Nanobody variants against UPF0125 protein PO78_655

A tryptophan on a β-strand is the landmark of this site on UPF0125 protein PO78_655, from Pseudomonadota. All structures and changes in binding described here come from a computational model, and none has been measured.

Target sequence, possibly one domain of the protein: MKISVSYAHPDKPAWMRLEVDEGCTLRAAIERSGILGRYEDIDLERNKVGIFGKIKALDTVLAEGDRVEIYQPIVIDPKTAPRRKRTGGDGAAEAEGPGGG

Starting nanobody: EVQLVESGGGLVQPGGSLTLSCAASGFTFSDYMMAWYRQAPGKKRELVAGLNDDGEKVFMDSVKGRFTISRDNAKNSVYLQMNSLRAEDTAVYYCARLVPIDEIGQFEPDSWGQGTLVTVSS

This is the structural model for those sequences.
Amino acid sequence: MKISVSYAHPDKPAWMRLEVDEGCTLRAAIERSGILGRYEDIDLERNKVGIFGKIKALDTVLAEGDRVEIYQPIVIDPKTAPRRKRTGGDGAAEAEGPGGG
Amino acid sequence: EVQLVESGGGLVQPGGSLTLSCAASGFTFSDYMMAWYRQAPGKKRELVAGLNDDGEKVFMDSVKGRFTISRDNAKNSVYLQMNSLRAEDTAVYYCARLVPIDEIGQFEPDSWGQGTLVTVSS
């Protein structure tokens, strides 16, 4: 089956097309594409991935024509890290305290 | 000689819409992939959207669902449709021509326009 893998790298975008067997997972497709060897900044522990704009788990099974997307890494600069901004509760007003930090 | 000329920038309110255009000349436009980049004050220039010659698109995360990119090969033009604009979208927007780095699908800009300023201010 035919699928694609894309990455909107800030400098050097990628569009990769590949043919995979049925039952191929999102992780397997990314690994087979060779994109991890071209982009050192991709880390599947940091970058979210998805299909047609929806975030998916790495073990998601792909379908014919799926467009796999690798999203920008979540980078928290210590100088700009969110501070506790409230006076008696958790983080920001729309608190996300437990979500992966 | 390669020329890329952006237009359509301006002042727009949050939630508003704007269409940027890039007129290309000096090369066979339909042979090249095209992109829009932006540089906000104090930030590095970064990809906003890209469009390959097969019609596939990539977008930076913060604009996905709000922006789209298109081209008209008969007019040697590429467009960025920007909807639901936010203050964080304020930047100089640059049209770029992309060339392949490798045969598997990695690309880089090799030519740039002068840029067009987009200001999103309430």

Numbering runs sequentially along each chain and follows no antibody scheme. In the starting model, the nanobody's CDR2 and CDR3 loops meet around the target's tryptophan, W15. CDR2 also reaches target R17, CDR3 reaches target R38 and Y39, and the framework rests against the target loop around P10 and D11. Each round applies swaps to the working design, the best nanobody so far, and is compared with it.

Round 1. K57L+I104V changes a CDR2 lysine that grazes target W15 and a CDR3 isoleucine lying against target M16 and R38. The pair is favored by the calculation and becomes the working design. L57 rests on target R67 and forms a backbone hydrogen bond to it, while V104 keeps R38 but loses M16. Removing a positive charge near an arginine may help, though neither swap is tested alone.

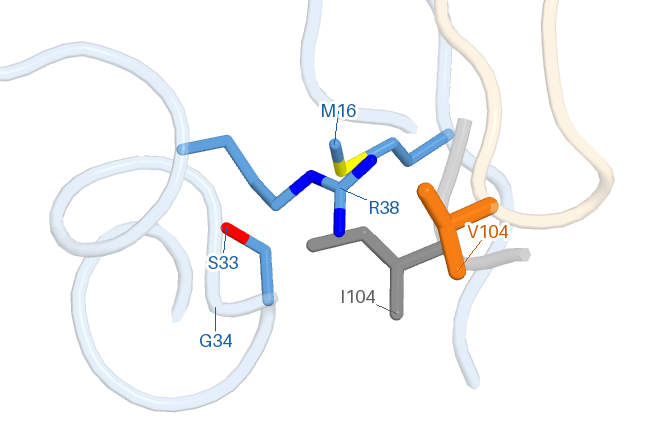
I104V beside target M16, S33, G34 and R38, with the old side chain gray, the new one orange and target residues blue. Throughout, dashed lines are the polar contacts of just the one model drawn; the text goes by what most predictions agree on, which may be fewer bonds.

Round 2. In F59Y+V104I, the CDR2 phenylalanine starts out nestled among target S6, Y7, A8, P13, A14 and W15, and the valine touches target R38. The variant underperforms badly in silico and is dropped. The model cannot place it reliably, so its contacts are unknown. One possibility is that the ring's close surroundings leave no room for a hydroxyl.

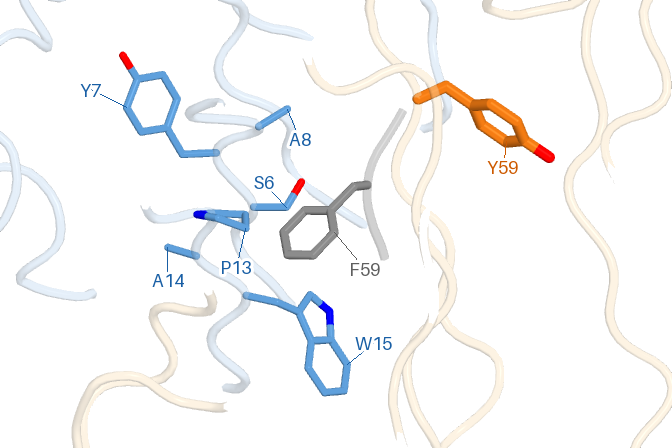
F59Y overlaid on the earlier pose, among target S6, Y7, A8, P13, A14 and W15.

Round 3. N52R replaces a CDR2 asparagine in marginal contact with target W15 and R17. It is strongly disfavored by the calculation, and no dependable complex emerges. A long, positive side chain would plausibly crowd the tryptophan and repel the target's arginine.

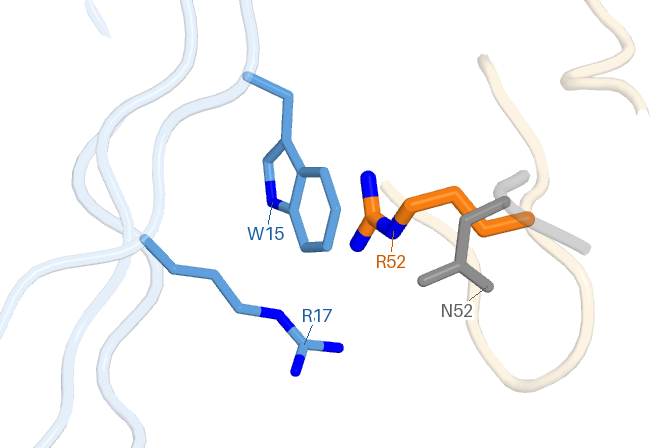
N52R overlaid on the earlier pose, near target W15 and R17.

Round 4. N52D+F107L alters the same asparagine along with a CDR3 phenylalanine whose backbone hydrogen-bonds to that of target P13. In silico, the pair underperforms by a wide margin, and its placement is uncertain. Leucine can make the same backbone bond, so that contact alone does not explain the result. Either the lost ring or the new charge could be responsible.

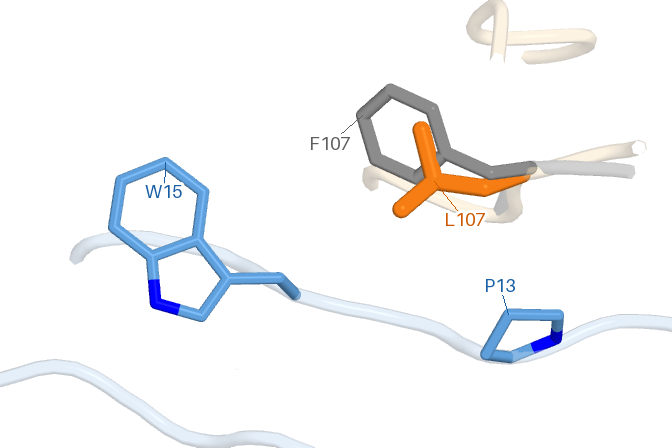
F107L with target P13 and W15.

Round 5. F59S+Q106F removes the ring lying against target S6–A8 and P13–W15, and replaces a CDR3 glutamine hydrogen-bonded to target Y39. The calculation disfavors the combination. In a shifted pose, F106 contacts target A14, M16, R38 and Y39, but S59 only brushes target A8 and Y71. Binder L57 also leaves target R67, and binder V58 leaves target W15. These CDR2 losses may outweigh the new contacts, which include a salt bridge from binder D54 to target R17.

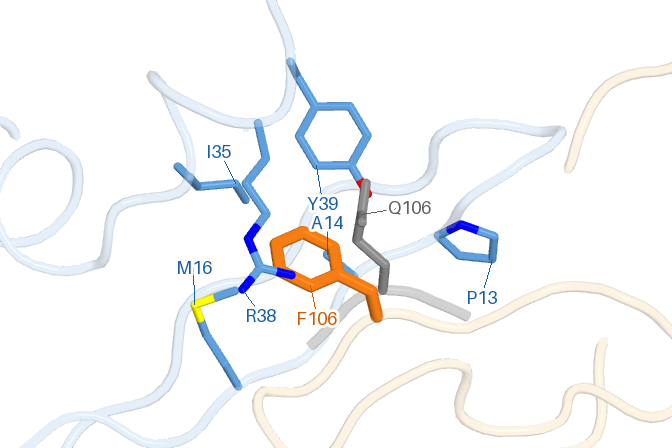
Q106F with the old binder overlaid on the new pose, near target A14, M16, R38 and Y39.

Round 6. V58Q+F59V+Q106E revisits that ring and that glutamine, and also changes a valine that touches target W15 and has a backbone hydrogen bond to target S6. This set is heavily disfavored by the calculation. It yields no trustworthy structure, but less hydrophobic surface in CDR2 is a plausible cause.

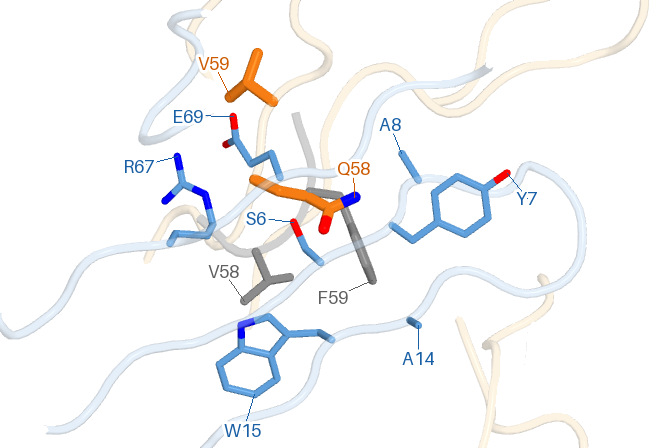
V58Q+F59V overlaid on the earlier pose, near target S6, A8, W15, R67 and E69.

Round 7. L57T+Q106I exchanges the leucine on target R67 and the glutamine on target Y39. The variant comes out about level in silico, so the working design stays. The pose shifts, leaving T57 scarcely touching R67, while I106 lies against target M16, R38 and Y39 without the glutamine's hydrogen bond. Gains and losses may cancel.

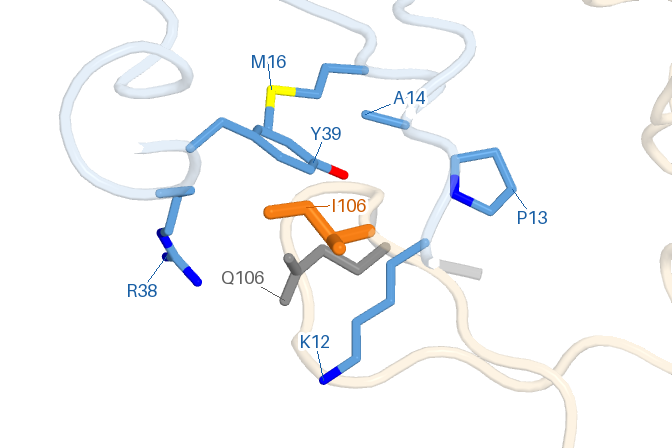
Q106I among target K12, P13, A14, M16, R38 and Y39.

Round 8. Q106T alone shortens the glutamine that touches and hydrogen-bonds to target Y39. It outperforms the working design in silico and is carried forward. T106 contacts target K12 and hydrogen-bonds to target R38, and binder R45 gains a salt bridge to target D11. Threonine may suit this spot because it offers both a hydroxyl and a methyl group on a compact side chain.

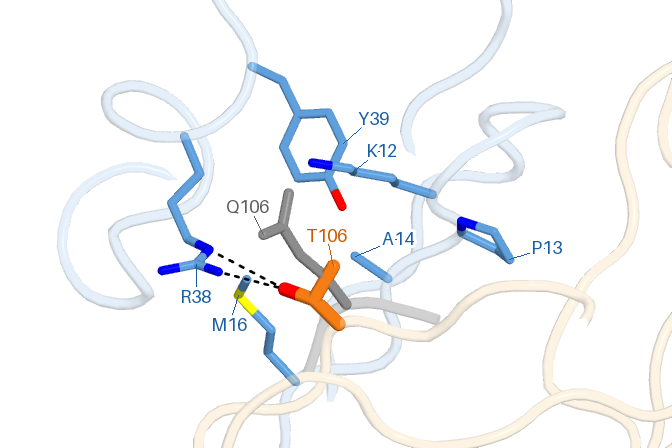
Q106T among target K12, P13, A14, M16, R38 and Y39.

Round 9. M33V+L98W+I101D involves a CDR1 methionine grazing target W15, a CDR3 leucine grazing target P13, and a CDR3 isoleucine resting on target K12. The calculation strongly disfavors the trio and finds no reliable arrangement for it. Aspartate could in principle pair with the lysine, but the bulk of the new tryptophan or the loss of the isoleucine's packing may matter more.

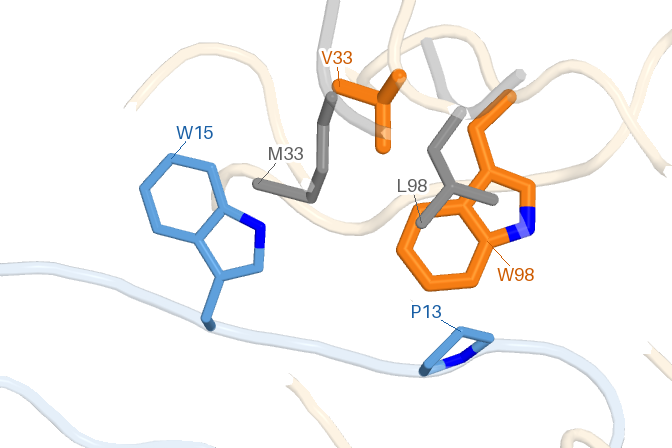
L98W+M33V with target P13 and W15.

Round 10. F59Y, now by itself, adds a hydroxyl to the ring that contacts target S6, A8, P13, A14 and W15. The variant underperforms severely in silico and cannot be positioned with confidence. The hydroxyl may clash or be buried without a partner, and this swap could be enough to account for round 2.

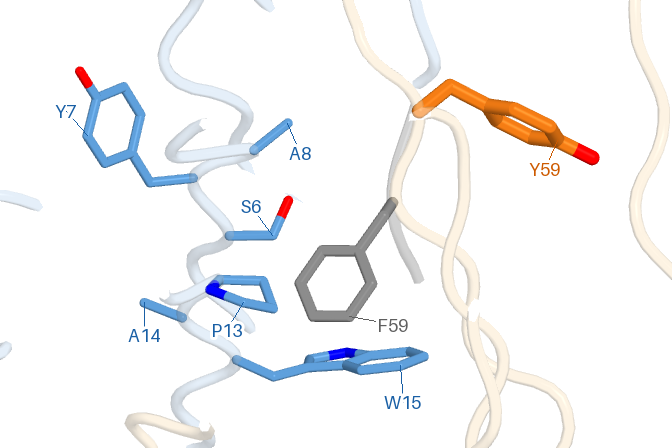
F59Y among target S6, Y7, A8, P13, A14 and W15.

Round 11. M33P+E56I+V104I changes the methionine at the edge of target W15, a CDR2 glutamate with no lasting target contact, and the valine on target R38. Favored by the calculation, all three swaps enter the working design. P33 and I56 both lie against W15, and I56 adds a backbone hydrogen bond to it and contact with target R67. The restored I104 covers target M16, G34 and R38. The pose shifts, and binder R45 loses its salt bridge to target D11. Fuller nonpolar cover of the tryptophan is a likely benefit, although the credit cannot be divided among the swaps.

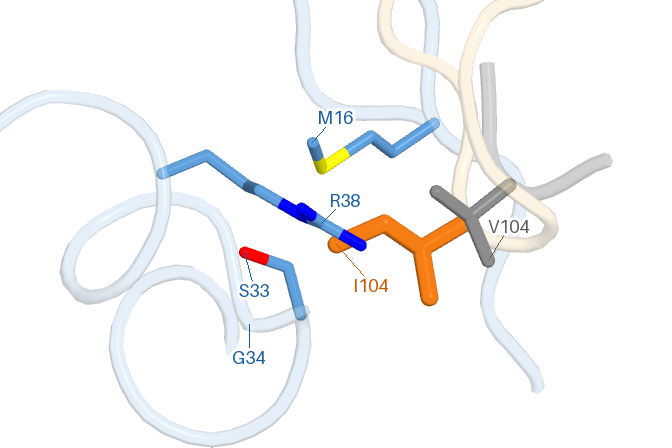
V104I beside target M16, S33, G34 and R38.

Round 12. D54Q+D102A+F107Q replaces aspartates salt-bridged to target R17 and R38, respectively, and the phenylalanine that now touches target W15 while bonding to the backbone of target P13. In silico the result greatly underperforms, with no credible binding geometry. Neutralizing the acids and removing the ring could each contribute.

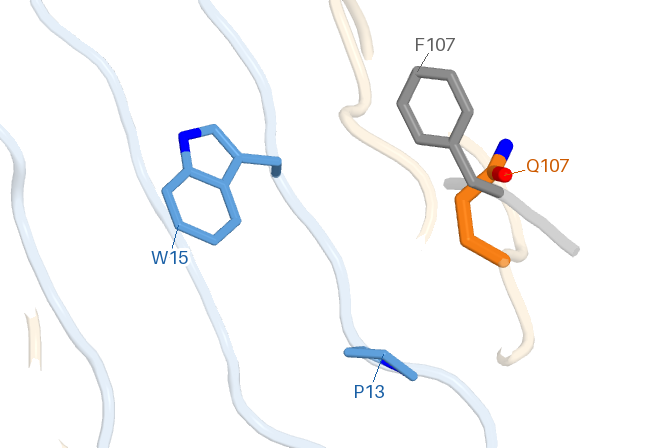
F107Q with target P13 and W15.

Round 13. I56E+I104M exchanges one isoleucine on target W15 and R67 and another on target M16, G34 and R38. The pair is disfavored by the calculation. Both new residues keep those partners, and E56 even adds a hydrogen bond to target S4, so the contacts do not explain the decline. Partly burying a charge or ordering a flexible methionine may carry a cost.

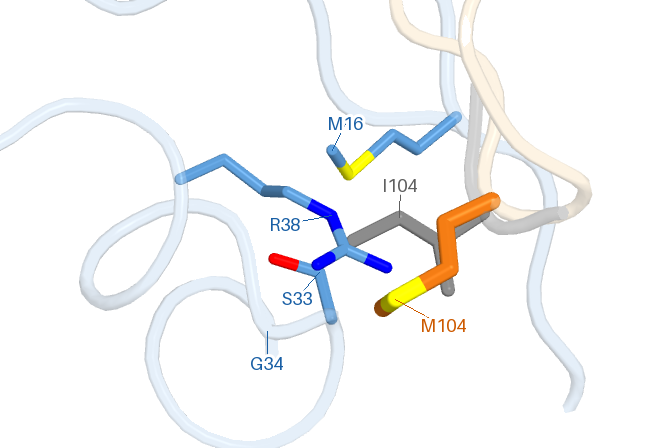
I104M beside target M16, S33, G34 and R38.

Round 14. V58I slightly enlarges the valine lying against target A8 and W15. The calculation shows no clear preference, and valine is retained. I58 keeps those contacts and also reaches target P13, which suggests room for an extra carbon but little reward for it.

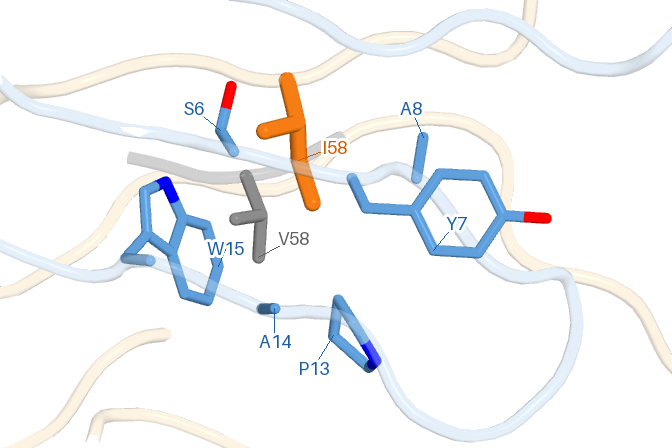
V58I among target S6, Y7, A8, P13, A14 and W15.

Round 15. D53Q+V58I+L98W combines that swap with changes to a CDR2 aspartate salt-bridged to target R17 and the leucine now resting on target W15. The combination is sharply disfavored by the calculation, leaving its pose unresolved. Since V58I alone is neutral, suspicion falls on the lost charge or on L98W, which also features in round 9.

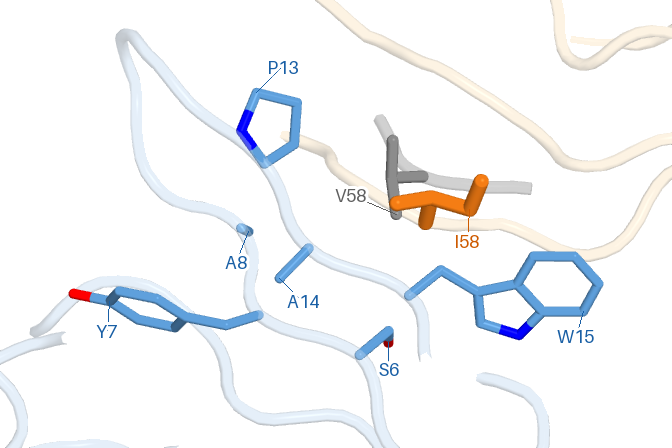
V58I with target S6, Y7, A8, P13, A14 and W15.

Round 16. N52L+V58F+E108W alters the asparagine now against target W15, the valine on target A8 and W15, and a CDR3 glutamate salt-bridged to target K12. This variant underperforms by a long way in silico, and the model offers no firm placement. Crowding around W15 and loss of the charge pair are both reasonable explanations.

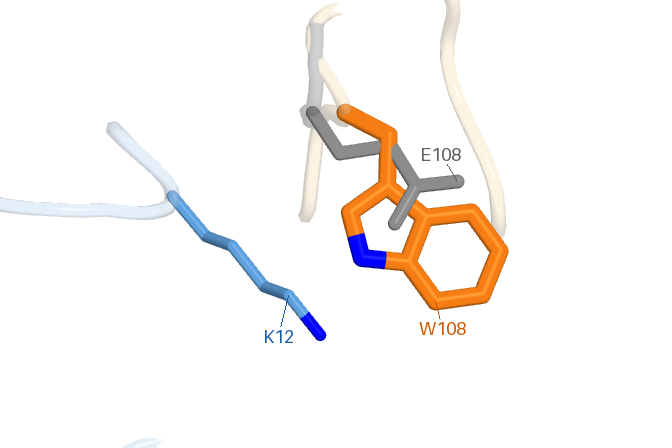
E108W overlaid on the earlier pose, next to target K12.

Round 17. G105I puts a side chain on the CDR3 glycine whose backbone hydrogen-bonds to that of target W15. The calculation disfavors it strongly and gives no convincing complex. Glycine probably permits a close approach, or a backbone shape, that a branched residue cannot match.

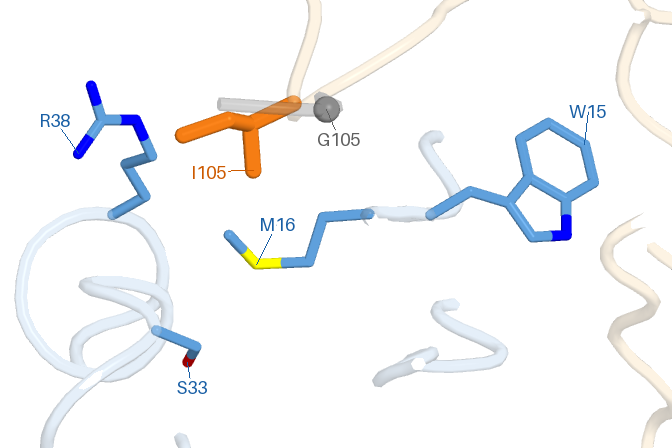
G105I near target W15, M16, S33 and R38.

Round 18. V58M+I101V lengthens the residue on target A8 and W15 and shortens the one on target K12. The pair underperforms in silico. M58 extends its contacts to target Y7 and P13, but V101 has no steady partner, and binder D61 slips off target Q72. The lost packing may outweigh what methionine adds.

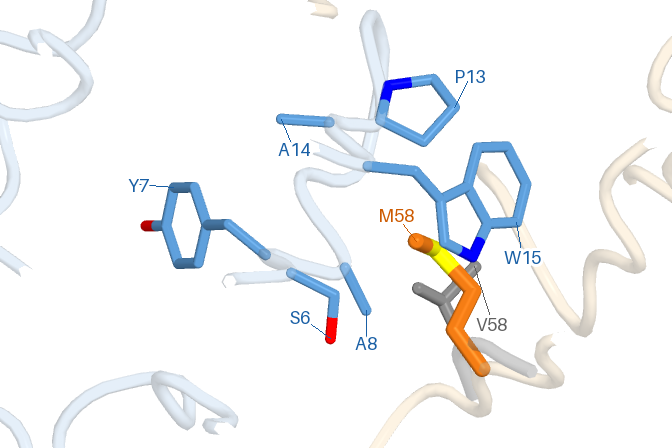
V58M among target S6, Y7, A8, P13, A14 and W15.

Round 19. L51V+I104Y+F107L changes a CDR2 leucine that skims target W15, the isoleucine on target M16, G34 and R38, and the phenylalanine on target P13 and W15. It is heavily disfavored by the calculation, with no reliable pose to inspect. Tyrosine may be too large at binder position 104, and the loss of the F107 ring echoes rounds 4 and 12.

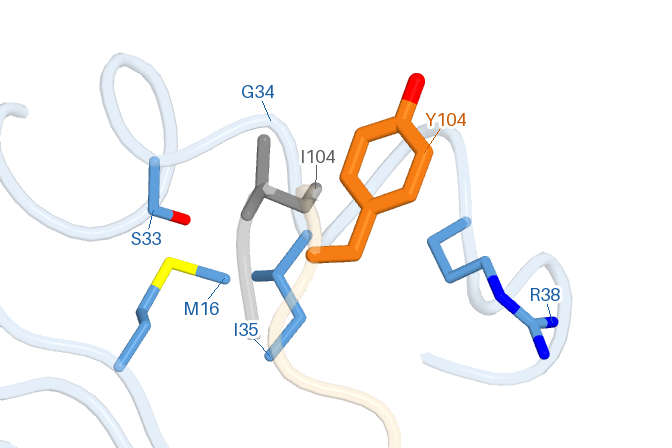
I104Y beside target M16, S33, G34, I35 and R38.

The best design overall is the one from round 11, which differs from the start by M33P+E56I+K57L+Q106T. It far outperforms the starting nanobody in silico, and its interface is predicted with moderate confidence.

Final nanobody: EVQLVESGGGLVQPGGSLTLSCAASGFTFSDYPMAWYRQAPGKKRELVAGLNDDGILVFMDSVKGRFTISRDNAKNSVYLQMNSLRAEDTAVYYCARLVPIDEIGTFEPDSWGQGTLVTVSS

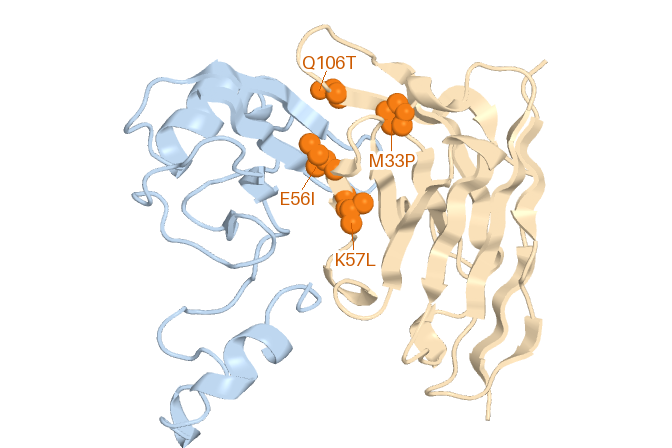
The whole final complex, with the target pale blue, the binder pale orange and side chains that differ from the start as orange spheres.

The predictions favor a binder that surrounds target W15 with mostly nonpolar side chains, here P33, I56, V58, L98 and F107, together with the small, neutral N52. Backbone hydrogen bonds from binder G105 and F107 hold CDR3 along target W15 and P13, while framework Y37 and L47 engage target D11 and P10. Branched residues suit the neighboring surface, with binder I101 on target K12, I104 on target M16, G34 and R38, and T106, in the final pose, on target Y39.

Around this center, the preferred design meets the target's positive charges with acids: binder D53 and D54 pair with R17, D102 with R38, and E108 with K12. Variants that remove one of these acids, replace F107 or put tryptophan at 98 are all disfavored, though always alongside other swaps. The clearest things to avoid in the binder, each strongly disfavored by the calculation on its own, are arginine at 52, tyrosine in place of F59 and isoleucine in place of G105.